# Tuning a nanobody against a HicA family toxin

The target is a HicA family toxin from a type II toxin-antitoxin system of Aquimarina sp. MAR_2010_214. The site spans parts of its helices, strands and loops, mixing charged side chains with alanines and tyrosines.

Target sequence: MKQEGIYSVAQLAAYLKSEAYHLTYRQGSNDAYYNPRNRQYIFIPIFHERLLSKEEIIELFTESKATDLPPELEYHRFTLYLHAR

Starting nanobody: QVQLQESGGGLVQAGGSLRLSCAVSGSIFSRLVIGWYRQAPGKQREFVASISINGRAGYRDSVKGRFTISRDNAKNTVYLQMNSLKPEDTAVYYCNADDPDAYLTGDPEEYWGQGTQVTVSS

Co-folded model of the target and the binder:
Amino acid sequence: MKQEGIYSVAQLAAYLKSEAYHLTYRQGSNDAYYNPRNRQYIFIPIFHERLLSKEEIIELFTESKATDLPPELEYHRFTLYLHAR
Amino acid sequence: QVQLQESGGGLVQAGGSLRLSCAVSGSIFSRLVIGWYRQAPGKQREFVASISINGRAGYRDSVKGRFTISRDNAKNTVYLQMNSLKPEDTAVYYCNADDPDAYLTGDPEEYWGQGTQVTVSS
């Protein structure tokens, strides 16, 4: 039974790296990950142990415009990545 | 230990083609994100292309449409097909492997090859 909705920043960063996003620079308390397929950036908190809810992750995807899929589908792909581990 | 060995570089005339190979030794090839970077004399190393663990390719704008990255998980090898080469593509090309799980395990985040020279003459 999967536990819904709480993931670490480290898990999100691992997913982005697995999809070939590039960590590029820091802006305030966030790191910028570059998607070379659409040339957009997603900004994620720098503290890898910080926990994010499902809603926070979807909001990060939505605001960034950096995802390859619509935000909710990108979230599902992220959870499949974690499940396969 | 992950080790990377580039091959396929050389001298080619403008408009020509080369295929670079990056052979990866180690047990975790399918979990690595593989990319190519290049460095010309006096310049900073720059991103060229990368391929995700699921085969999604991304490119530097100046090479998009001319270069194609691909991976063969059965052979633990990544290729960079370089077509329509220009003198500006002259550089040492480096293979890079990035381990997405490094944040979770504390292992080395990335690995680099020794580089292979590509020279494009006019």

Every structure here is a model, and every binding outcome is a prediction drawn from those models. Numbering is sequential along each chain, without an antibody scheme. Each round edits the current lead, the best nanobody so far.

## 1. S52H/P100E

What do histidine in CDR2 and glutamate in CDR3 bring? The variant is expected to be a far weaker binder, with no reliable pose. Binder S52 rests against target E19, and binder P100 against target A14, K17 and S18. Bulk or charge may disturb these close fits.

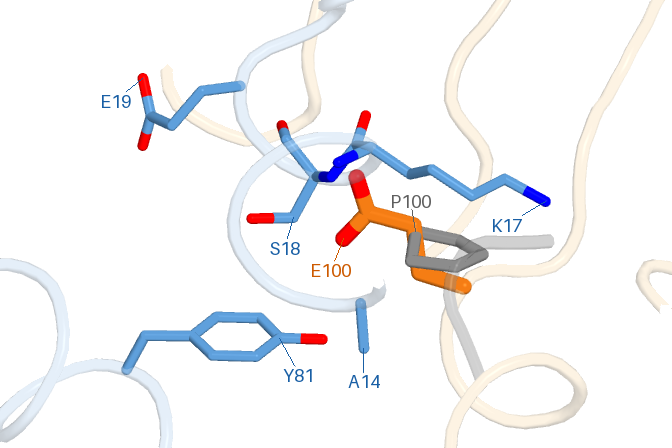
P100E near target A14, K17 and S18, overlaid on the earlier pose, with the old side chain gray, the new one orange and the target blue. In every panel, a dashed line is a polar contact in that particular model; a bond that most other predictions lack is treated as absent in the text.

## 2. G58K/D98E

How does a new lysine fare alongside a longer acid? The calculation strongly disfavors them and cannot confidently place the nanobody. Binder G58 grazes target P36 and R37, where lysine could meet repulsion. Binder D98 forms a salt bridge with target K17, which glutamate might approach differently.

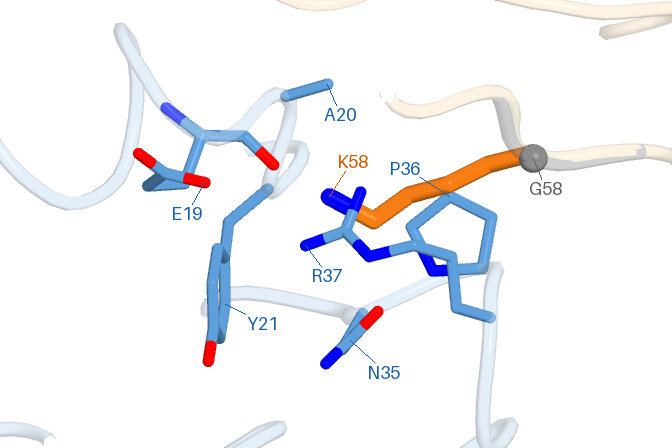
G58K near target P36 and R37, overlaid on the earlier pose.

## 3. N54S/E109Y

What follows from shortening a polar side chain and trading an acid for a ring? The pair is predicted to stabilize the complex greatly and becomes the current lead. Binder S54 keeps asparagine's hydrogen bond to target E19, while Y109 gives up a salt bridge to target K17 without a steady replacement.

Nearby, binder S52 gains a hydrogen bond to target E19, and binder R56 gains one to target Y15 and packs against E19. The smaller serine may let CDR2 settle closer, though neither edit is tested alone.

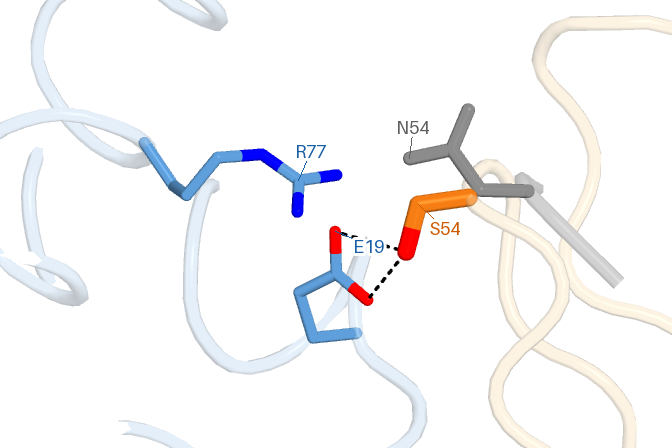
N54S beside target E19 and R77.

## 4. I34M/Y59V

Do positions with little direct contact matter? These edits are predicted to be helpful, and both join the current lead. Binder residue 34 makes no steady contact before or after, and residue 59 only brushes target P36 either way.

Elsewhere, binder D101 gains packing against target R85, binder R31 sits near that same positive charge, and binder L104 leaves target Q11. These shifts do not clearly explain the gain.

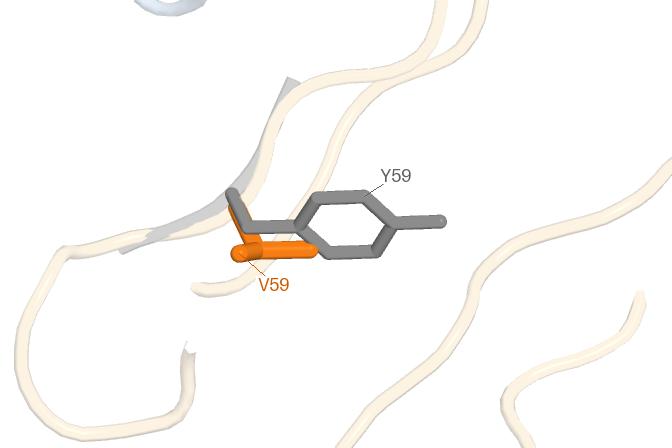
Y59V, with no target residue close enough to draw.

## 5. R31N/P108K

What if CDR1 loses a positive charge and CDR3 gains one? The change is predicted to be harmless but no improvement, so the current lead stays. Binder N31 removes a like-charge pairing with target R85 and hardly contacts it. Neither proline nor lysine at binder position 108 steadily reaches the target.

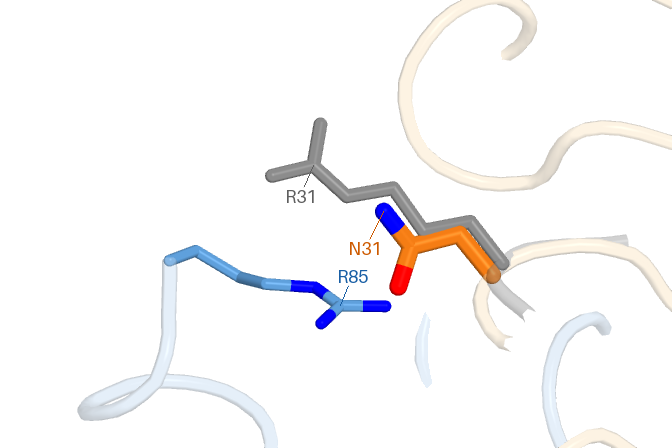
R31N beside target R85.

## 6. D98T/L104G

How does CDR3 respond to two smaller residues? A much weaker binder is expected, and its placement is uncertain. Threonine cannot reproduce binder D98's salt bridge to target K17, and glycine lacks the side chain that binder L104 lays across target A10 and A14. Either loss could matter.

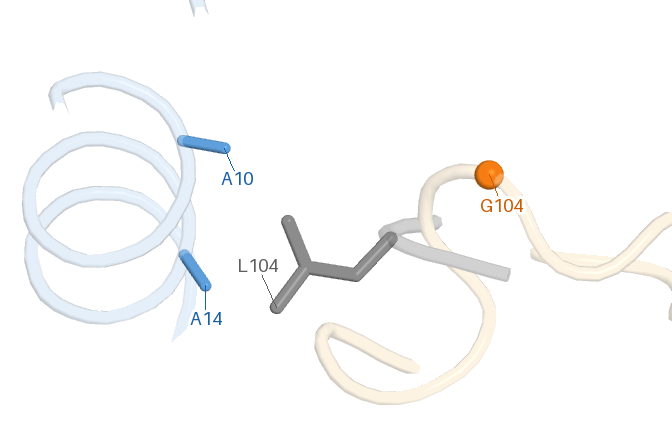
L104G beside target A10 and A14.

## 7. S52T/L104P

What about threonine for serine and proline for leucine? They are predicted to destabilize the complex severely, leaving no dependable pose. Threonine retains the hydroxyl that binder S52 offers target E19, but its methyl may crowd the spot. Proline could bend CDR3 away from target A10 and A14.

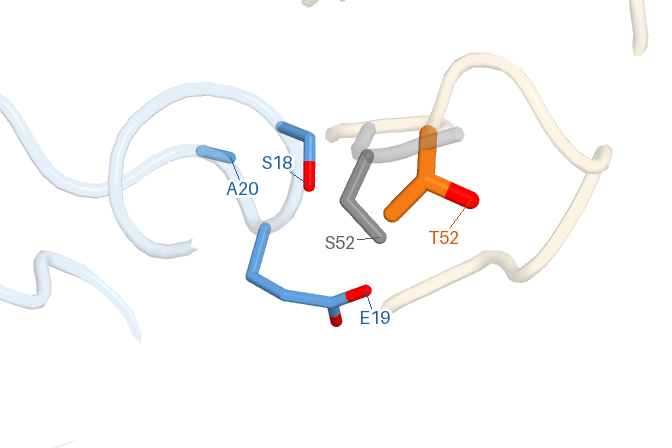
S52T beside target S18, E19 and A20.

## 8. S50V/A57E

What happens at two lightly engaged CDR2 positions? The calculation heavily disfavors this pair. Binder V50 packs against target A20, which serine only skims, while binder E57, like alanine, scarcely reaches target R37. These contacts leave the drop unexplained.

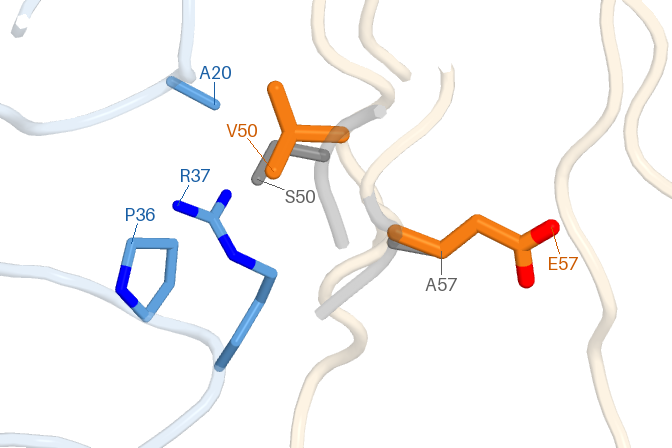
S50V/A57E near target A20, P36 and R37.

## 9. S52K/Y109W

Can lysine and tryptophan serve here? They are predicted to be very harmful, and no trustworthy pose emerges. In the current lead, binder S52 hydrogen-bonds to target E19, and binder Y109 now packs against target K17. Lysine complements E19's charge, but all three replacements tried at 52 are larger than serine, suggesting limited room.

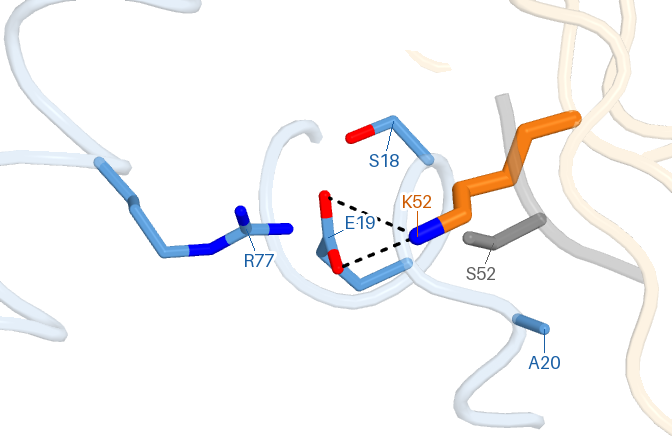
S52K near target S18, E19, A20 and R77.

## 10. A57Y/Y103D

What if CDR2 gains a tyrosine and CDR3 swaps one for aspartate? The result is expected to bind far more weakly. Binder Y57 still only grazes target R37. Binder D103 trades packing against target K17 and H48 for a salt bridge to K17.

Meanwhile, binder D98 loses its own bridge to that lysine, and binder D61 loses packing against target R39. A new salt bridge can thus come with the loss of an old one.

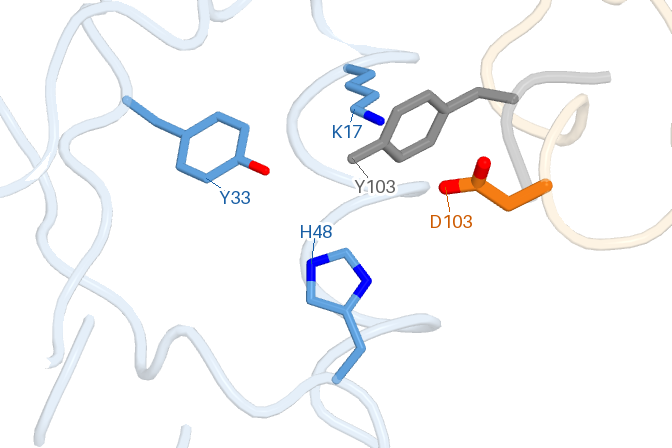
Y103D near target K17, Y33 and H48.

## 11. I53S/R56K

How do serine and lysine compare with isoleucine and arginine? The calculation disfavors them by a wide margin. Binder S53 loses isoleucine's packing against target S18 and Y81, plus the backbone hydrogen bond to S18. Binder K56 keeps salt bridges to target E19 and D68 but loses the links to E74 and Y15.

Binder S52 and S54 also lose their hydrogen bonds to target E19, suggesting that these CDR2 contacts depend on one another.

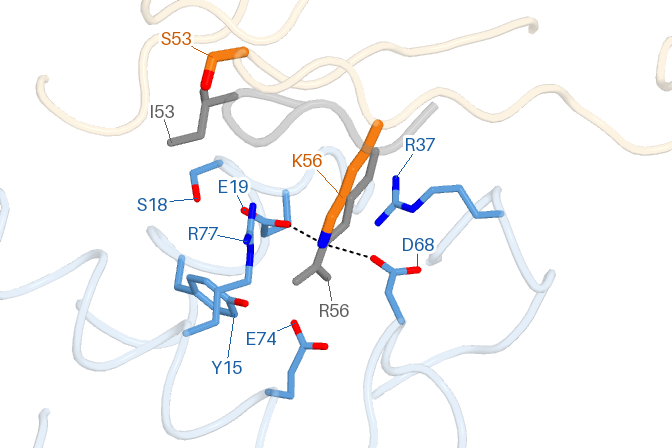
I53S/R56K near target Y15, S18, E19, D68 and E74.

## 12. I53N/L104T

What do polar residues do in two hydrophobic positions? They are predicted to destabilize the complex sharply, with no convincing placement. Binder I53 lies against target S18 and Y81, and binder L104 against target A10 and A14. Asparagine and threonine probably cover these surfaces less well.

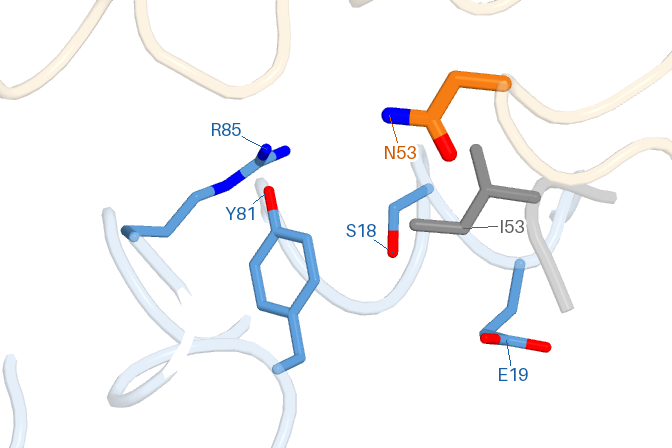
I53N near target S18 and Y81.

## 13. S50Y/D98R

How do an added ring and a reversed charge fare? A far weaker binder is expected, and the pose is unresolved. Tyrosine may not fit where binder S50 skims target A20 and P36. Arginine replaces binder D98's attraction to target K17 with likely repulsion.

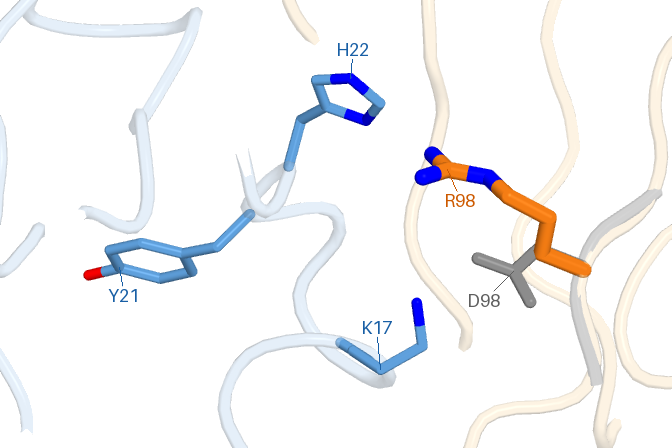
D98R near target K17, Y21 and H22, overlaid on the earlier pose.

## 14. S50N/Y103E

What about asparagine in CDR2 with glutamate in CDR3? Together they are predicted to be roughly neutral, and the current lead stays. Binder N50 turns a glancing contact into hydrogen bonds with target H22 and the backbone of A20. Binder E103 gives up tyrosine's packing against target K17 and H48.

Binder D98's bridge to target K17 and binder D101's packing against target R85 also disappear. Gains and losses may cancel.

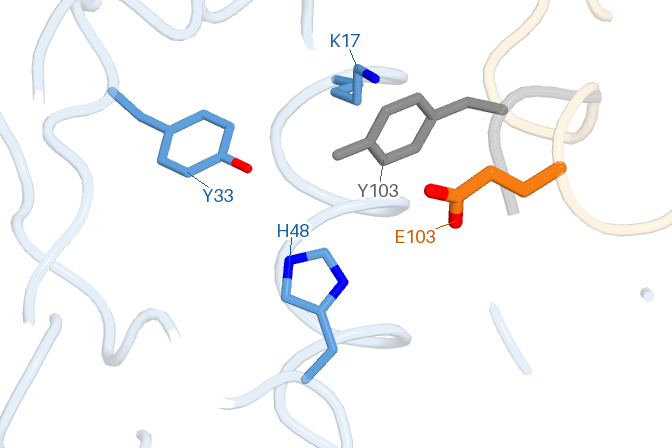
Y103E near target K17, Y33 and H48.

## 15. R56S/G58Y

What if CDR2's bulk moves two positions along? This is predicted to be highly harmful. Binder S56 retains packing against target R37 but loses arginine's three salt bridges and its hydrogen bond to target Y15. Binder Y58 gains packing against target P36, and binder S54 a hydrogen bond to target R77.

These gains apparently cannot compensate, especially as binder F47, D61 and D98 lose contacts with target P36, R39 and K17, respectively.

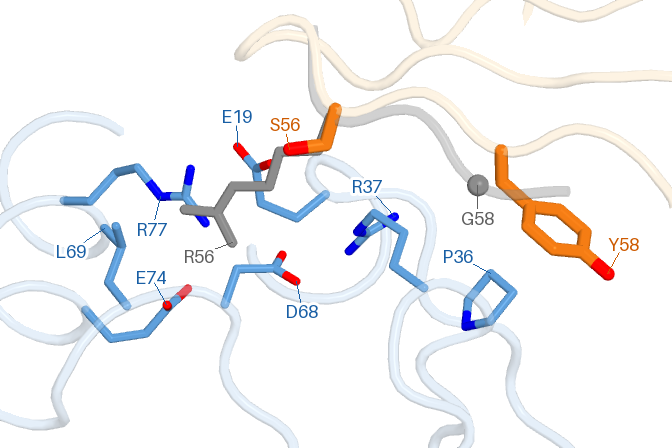
R56S/G58Y near target E19, P36, R37, D68 and E74.

## 16. S54R/L104Q

How do two long polar side chains fit? The variant is expected to be a weaker binder. Binder R54 replaces a hydrogen bond to target E19 with a salt bridge but crowds positive target R77. Binder Q104 keeps contact with target A10 and A14 and adds Q11, while binder D98 gains packing against target K17.

The contacts gained by binder S52 and R56 in round 3 vanish, consistent with position 54 suiting a small residue.

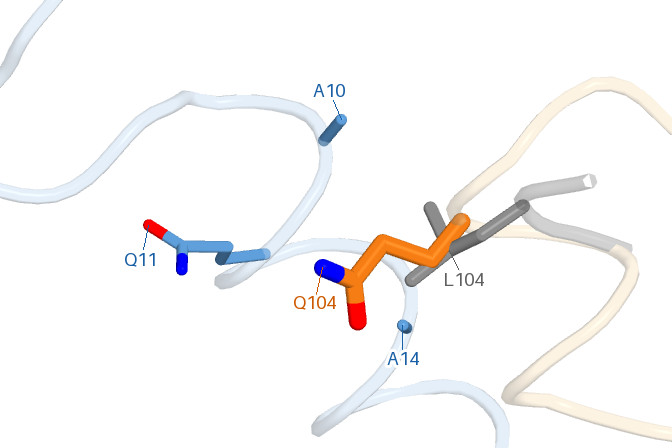
L104Q beside target A10, Q11 and A14.

## What the target wants

The best design comes from round 4, carries I34M/N54S/Y59V/E109Y and is expected to be a much stronger binder than the start.

Final nanobody: QVQLQESGGGLVQAGGSLRLSCAVSGSIFSRLVMGWYRQAPGKQREFVASISISGRAGVRDSVKGRFTISRDNAKNTVYLQMNSLKPEDTAVYYCNADDPDAYLTGDPYEYWGQGTQVTVSS

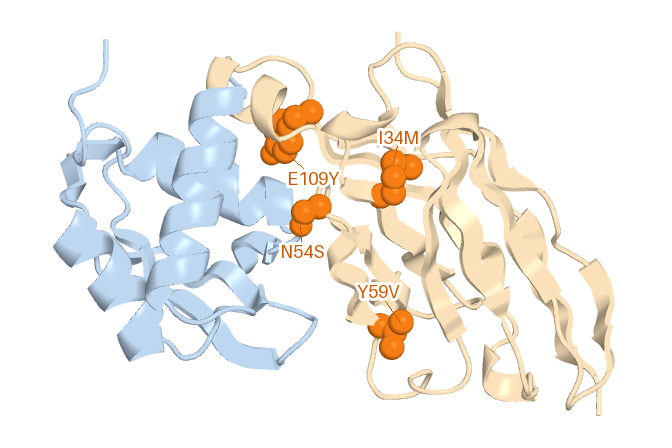
The final complex, with the target pale blue, the binder pale orange and the changed side chains as orange spheres.

Because every round pairs two edits, single-position preferences remain inferences. In CDR2, the predictions favor small hydroxyls at 52 and 54 for target E19, and hydrophobic I53 against target S18 and Y81. They favor binder R56, whose broad charged tip reaches target Y15, E19, D68 and E74.

In CDR3, they favor D98 opposite target K17 and L104 over target A10 and A14. Binder P100, Y103 and Y109 also pack around K17, although an acid at 103 is tolerated alongside N50. Untested binder D61 and D101 supply acids for target R39 and R85.

The predictions discourage enlarging binder positions 52 or 54, making 53 or 104 polar, and replacing R56 or D98. Above all, they favor preserving the network around target E19 over adding an isolated contact.